Target, a putative gamma-glutamylcyclotransferase from Chlorellaceae: MVVLPSRSGIDLGSERLRHRFTIGWALMTDIFVYGTLQYPEVLRALIGRVPDLTPATLTGYRRYCVSQQVFPAIIPGEADDSVKGYTLYGLNAHEVKVMDEFESEEYVKTAGAVLNAETGRPESVLYYVWHPSLESQLERRSWSPEAFREQHLQAYTKMCIEFAAELRSRAQW

Starting minibinder: QDFDFEDFDEDDEEFAEFFRRKFEEKLKEFFEENPGATPEELLEFIDDFLFAFRFALRRRRFREQ

Folding the sequences together gives this model.
């Protein structure tokens, strides 16, 4: 238990400390990423930091190229299919909102579990699954993280920086 | 940054139709959750949706060659 409600008047010494502490404890989320969000450059561009992260595997899904796009998507596959990626730990509500906005409507935020590659243990996470109505846009070829990093990461990161700046300029952000 | 329709293909048509259906769905949800919504609140909702749509289009313009 360490969720400290800020609006209930529980005071940890100062209004500034209470505010920071409440935000940090009120809503924390772990997200498994398997595509463009796994790169530090992209994370720094979108949310201003690189969360603690660990290699992980999501079973029961396959990762495909999206037709004519540089980014990938996953959909349910066979039980022995899997997707390698990373679990990002301790995202606050604002950071999650930014990532949700970045993935837009094409992906469905989904709850599940991944295997932590360092401990071998399951961990509860959220992840982004391609919307079923857009499945026809997936190609039956695996997406290559290496090729993306070599060919597209730098330019893609610039697009992410511009997105984050535009998002921050909006009134509710 | 306007979308360039000169590269519009079948996948882009499916994408646009998907977003049109999403707009209808989210608009219905908006009014259900906000029965007393003001015109200003509706316009803000529309602006937020259009921002998401424009970004999704921008991300798609970043095409694999």
């Amino acid at each position: 238990m360490v969720v400290l409600p800020s609006r209930s008047g529980i005071d940890l010494g100062s209004e500034r400390l209470r505010h920071r502490f409440t935000i940090g404890w009120a809503l924390m989320t772990d997200i498994f990423v398997y595509g463009t969000l796994q790169y530090p450059e992209v994370l720094r561009a979108l949310i201003g930091r690189v969360p603690d992260l660990t290699p992980a595997t999501l079973t029961g899904y396959r990762r495909y190229c999206v037709s004519q796009q540089v980014f990938p998507a996953i959909i349910p596959g066979e039980a022995d299919d899997s997707v390698k990626g990373y679990t990002l730990y301790g995202l606050n509500a604002h950071e999650v909102k930014v990532m949700d906005e970045f993935e837009s409507e094409e992906y469905v935020k989904t709850a599940g579990a991944v295997l932590n590659a360092e401990t071998g243990r399951p961990e509860s996470v959220l992840y982004y699954v391609w919307h079923p109505s857009l499945e026809s846009q997936l190609e039956r070829r695996s997406w290559s993280p290496e090729a993306f990093r070599e060919q597209h990461l730098q330019a893609y990161t610039k697009m992410c920086i511009e997105f984050a700046a535009e998002l921050r300029s909006r009134a509710q952000w | 940054q306007d979308f360039d329709f000169e590269d519009f293909d079948e996948d882009d048509e499916e994408f646009a139709e998907f977003f049109r259906r999403k707009f209808e769905e989210k608009l219905k949800e908006f009014f259900e959750e906000n029965p007393g919504a003001t015109p200003e609140e509706l316009l803000e909702f529309i602006d937020d949706f259009l921002f998401a749509f424009r970004f999704a289009l921008r991300r798609r313009r970043f095409r694999e060659q």

The target site combines a hydrophobic patch (F71, F102, Y156, M159, F163), an acidic stretch (E101, E103, E105, E106) and two more acids, E162 and E166. Binder helix 1 lies along E105 and E106, and helix 2 covers the patch. Binder positions run to 65, so higher numbers belong to the target. All structures and outcomes are computed, not measured, and real binding may differ.

## Round 1

The predicted effect of E to H at position 14, F to L at 18, K to Q at 26 and R to M at 59 is strongly negative. The variant cannot be placed reliably on the target. Removing the salt bridges from K26 to E105 and from R59 to E103 and E106 may contribute. The starting design stays.

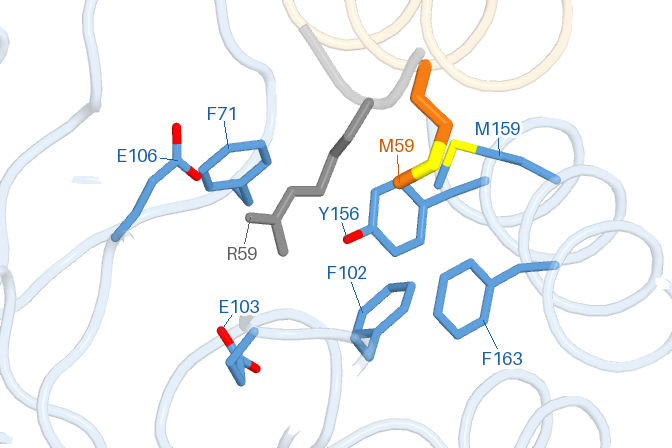
R to M at 59 near target F71, E103 and E106, with the old side chain gray, the new orange and target residues blue. The close-ups each come from a single predicted structure, whose polar contacts are dashed; the text goes by what most predictions agree on, which may be fewer bonds.

## Round 2

With D to L at position 11, K to R at 22, R to K at 59 and F to L at 62, modelled recognition is better. L11 trades hydrogen bonds for packing against Q137, and R22 adds a salt bridge to E105. K59 gives up arginine's salt bridges but keeps the hydrogen bond to the F102 backbone. K59 and L62 both reach M159, perhaps covering the hydrophobic patch better. All four changes carry forward.

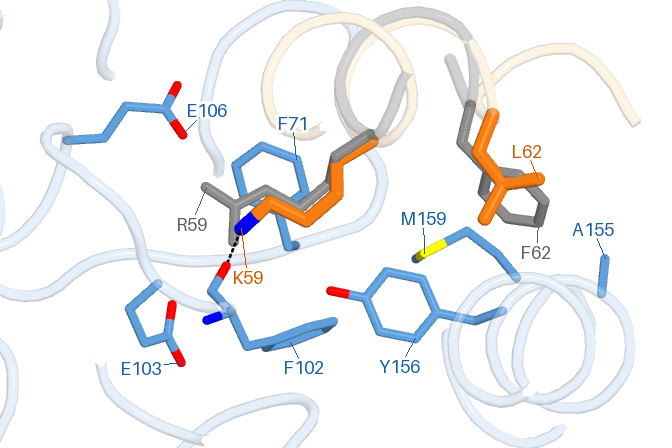
R to K at 59 and F to L at 62, near target F102, Y156 and M159.

## Round 3

F to W at position 15, F to L at 18, R to M at 58 and K to R at 59: predicted binding deteriorates versus the best design so far. W15 hydrogen-bonds to E106 and R59 regains its salt bridges. These gains may be outweighed as L18 leaves E105 and E106, and neutral M58 cannot pair with E162 and E166.

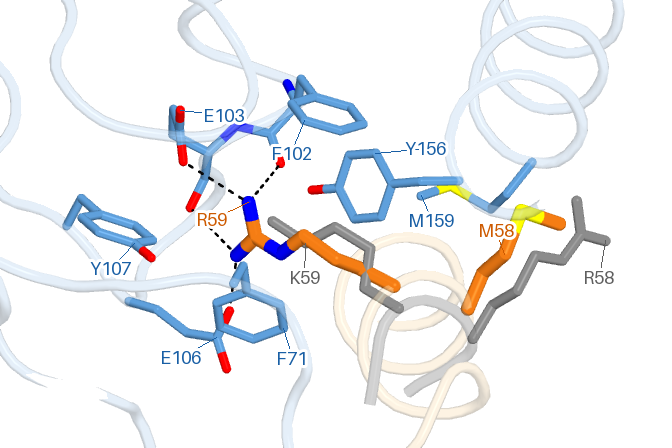
K to R at 59 and R to M at 58, near target E103, E106 and M159.

## Round 4

Changing F to I at position 19, E to A at 44 and R to M at 61 appears to impair modelled binding. I19 only grazes E105, where the ring rested. E44 and R61 had little contact to lose, so position 19 is a plausible but unproven cause.

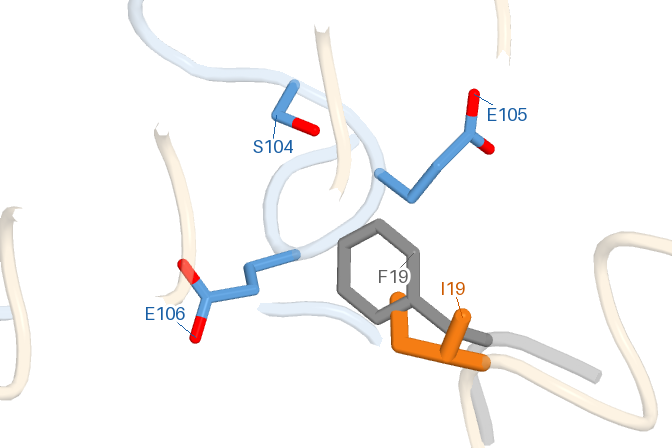
F to I at 19, near target S104, E105 and E106.

## Round 5

Applied together, F to I at position 15, F to H at 18 and R to F at 21 are predicted to be roughly neutral. I15 reaches L134, and H18 hydrogen-bonds to S133 and the E105 backbone, possibly offsetting its lost contact with E106. F21 makes no lasting contact. The round 2 design stays.

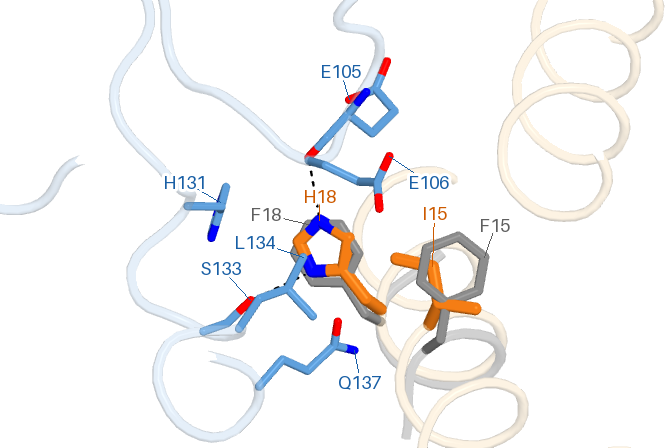
F to H at 18 and F to I at 15, near target E105, S133 and L134.

## Round 6

Changing F to N at position 3, R to K at 22, E to L at 44 and R to S at 60 produces much looser predicted binding, with no dependable pose. Serine is short and uncharged, so losing R60's salt bridge to E106 and hydrogen bond to Q137 is one likely factor.

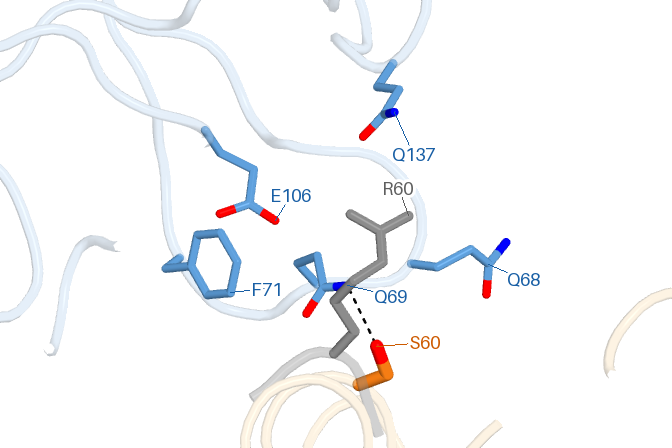
R to S at 60, near target Q69, E106 and Q137.

## Round 7

The computed effect of F to I at position 18, F to K at 19 and F to R at 49 is strongly negative. K19 pairs with E105 and R49 with E101, but I18 loses E106, and three rings leave E105. The acidic loop may need aromatic packing as well as opposite charge.

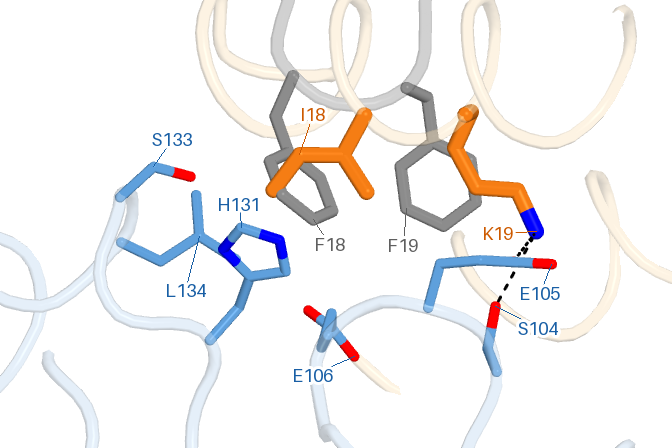
F to I at 18 and F to K at 19, near target S104, E105 and H131.

## Round 8

With F to A at position 8, L to I at 11, K to F at 26 and R to E at 58, predicted recognition is poorer. A8 and I11 make no stable contact. F26 still touches E105 but cannot form a salt bridge, and E58 loses those to E162 and E166, suggesting a worse charge match.

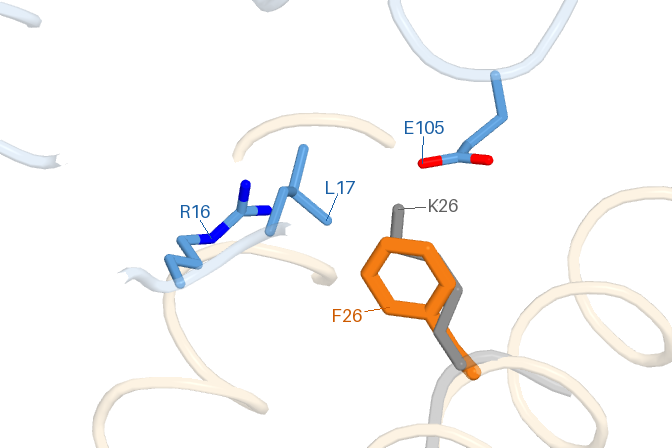
K to F at binder position 26, near target R16, L17 and E105.

## Round 9

F to R at position 15, F to V at 55 and A to R at 56: modelled binding deteriorates. R15 hydrogen-bonds to Q137 while R60 stops doing so, and R56 pairs with E106. The small V55 keeps F163 but loses F102 and M159, which may leave the patch underfilled.

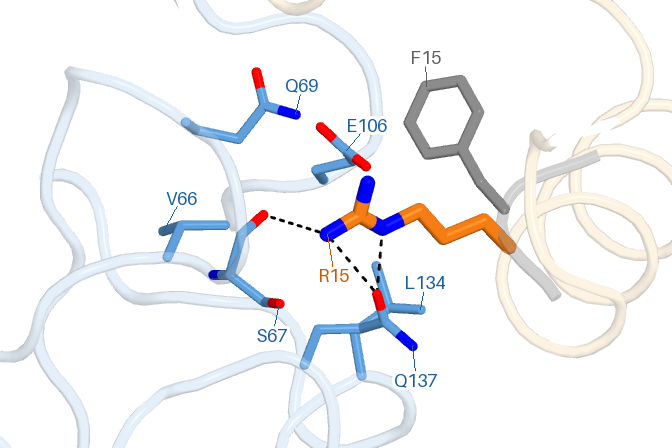
F to R at 15, near target S67, E106 and Q137.

## Round 10

Changing A to R at position 52, F to Y at 55 and E to N at 64 appears to improve predicted binding. Where alanine hardly reached the target, R52 forms salt bridges with E101 and E105. Y55 stays against M159 and F163 and adds hydrogen bonds to E166 and the E162 backbone. Either could explain the gain, while N64 only brushes H152. This becomes the best design so far.

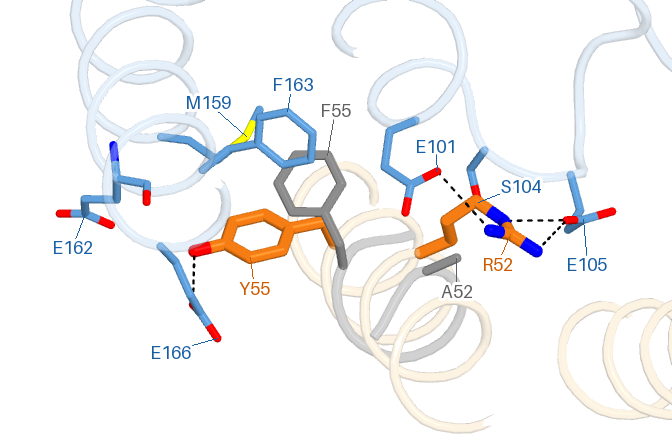
F to Y at 55 and A to R at 52, near target E101, E105, F163 and E166.

## Round 11

Applied to this binder, D to V at position 48, F to H at 49 and R to K at 60 are predicted to be detrimental. V48 removes a negative charge beside E101, but H49 scarcely meets E105. K60 retains only Q69, losing F71, E106 and Q137, so charge alone may not replace arginine's reach.

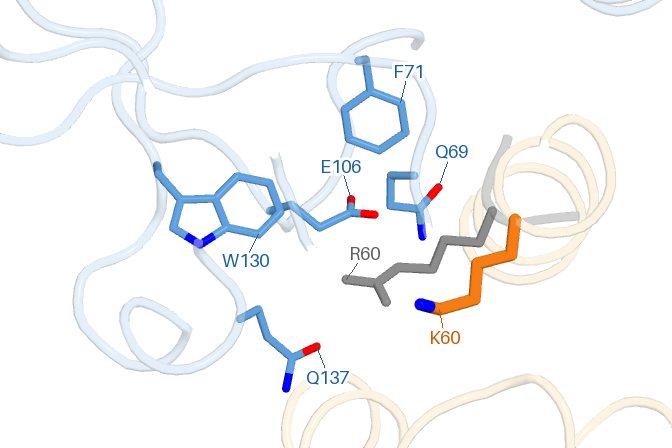
R to K at 60, near target Q69, F71, E106 and Q137.

## Round 12

Changing E to F at position 44, D to R at 47, R to E at 52 and L to F at 62 produces much looser computed binding. E52 faces E101 and E105, probably turning attraction into repulsion. F44 loses Q172 and R47 loses the backbone hydrogen bond to R170, although F62 adds packing against V70 and A155.

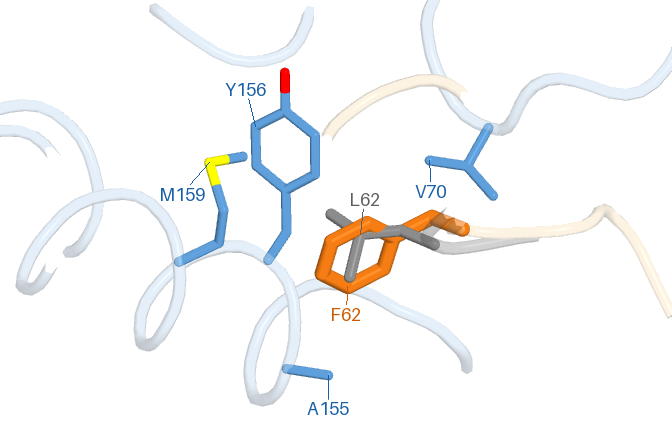
L to F at 62, near target V70, A155, Y156 and M159.

## Round 13

The expected effect of F to E at position 5, K to N at 26 and Y to F at 55 is negative. Position 5 stays off the target. N26 replaces the E105 salt bridge with a hydrogen bond, and F55 loses tyrosine's hydrogen bonds and its M159 contact. Both may contribute.

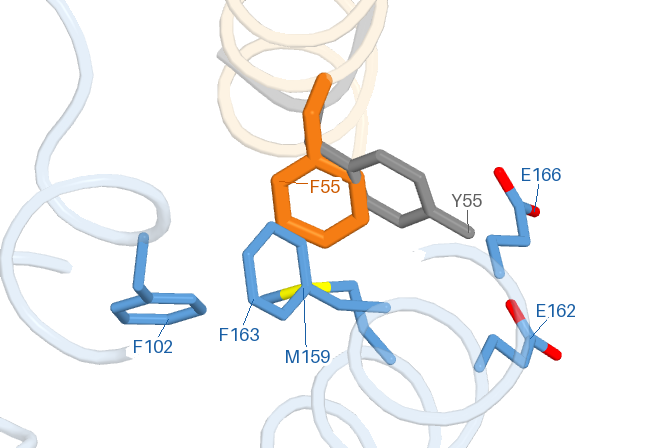
Y to F at 55, near target M159, E162, F163 and E166.

## Round 14

With K to R at position 26, E to Q at 44 and R to G at 63, predicted recognition is essentially intact. R26 preserves the E105 salt bridge, and the packing given up by E44 against Q172 and R63 against Q68 seems dispensable. The round 10 design stays.

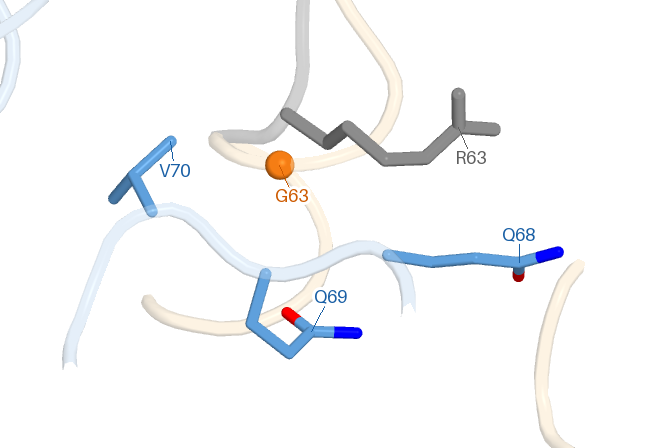
R to G at 63, near target Q68, Q69 and V70.

## Round 15

F to M at position 19, R to K at 54 and R to K at 58: predicted binding improves over the best design so far. M19 still rests on E105, and the lysines keep the salt bridges to E166 and E162. K54 avoids arginine's close approach to R170, perhaps easing repulsion, while F15 and Y55 gain packing. All three changes carry forward.

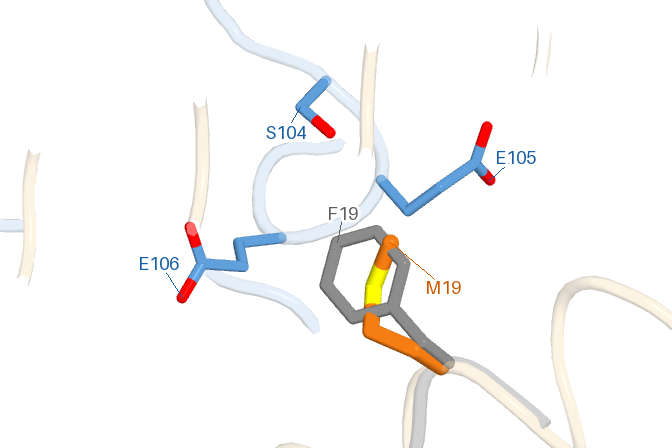
F to M at 19, near target S104, E105 and E106.

## Round 16

Changing D to E at position 9, F to Q at 15 and F to H at 18 appears to impair modelled binding. The binder shifts, none of the new residues holds a contact, and M19 and R22 lose their packing against E105. H18 was tolerated alongside I15 in round 5, so helix 1 may need a hydrophobic residue in at least one of these positions.

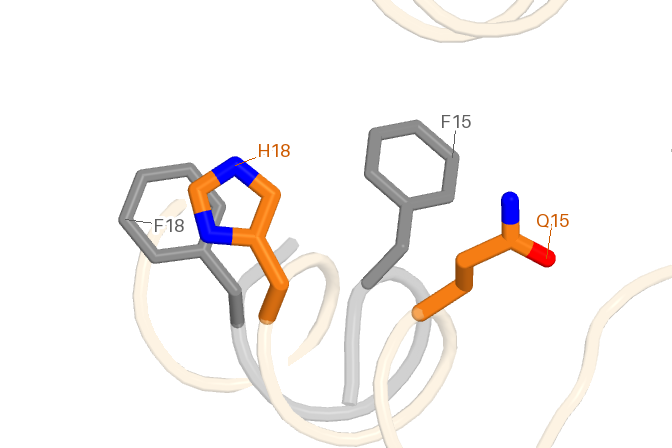
F to H at 18 and F to Q at 15, with the old binder overlaid on the new pose and no target residue near enough to draw.

## What the predictions favor

The best design overall, predicted to bind far better than the start, comes from round 15: QDFDFEDFDELDEEFAEFMRRRFEEKLKEFFEENPGATPEELLEFIDDFLFRFKYALKKRRLRNQ

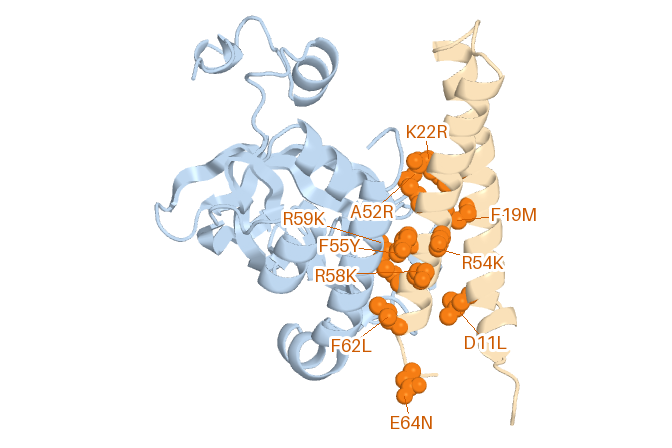
The final complex, with the target pale blue, the binder pale orange and side chains that differ from the start as orange spheres.

Because changes come in groups, preferences at single positions are inferences. On the hydrophobic patch, the predictions favor bulky side chains from helix 2: F51, L62, the long stem of K59, and a tyrosine at 55 that also hydrogen-bonds to the acidic rim. They favor positive charge at 22 and 26 for E105, arginine at 52 for E101 and E105, lysines at 54 and 58 for E166 and E162, and arginine at 60 for E106.

The acidic loop also appears to want nonpolar packing, supplied by F15, F18, M19 and F49. The predictions argue against trading several of these for polar residues, shrinking 55 or 60, placing acids at 52 or 58, or crowding target R170 with positive charge.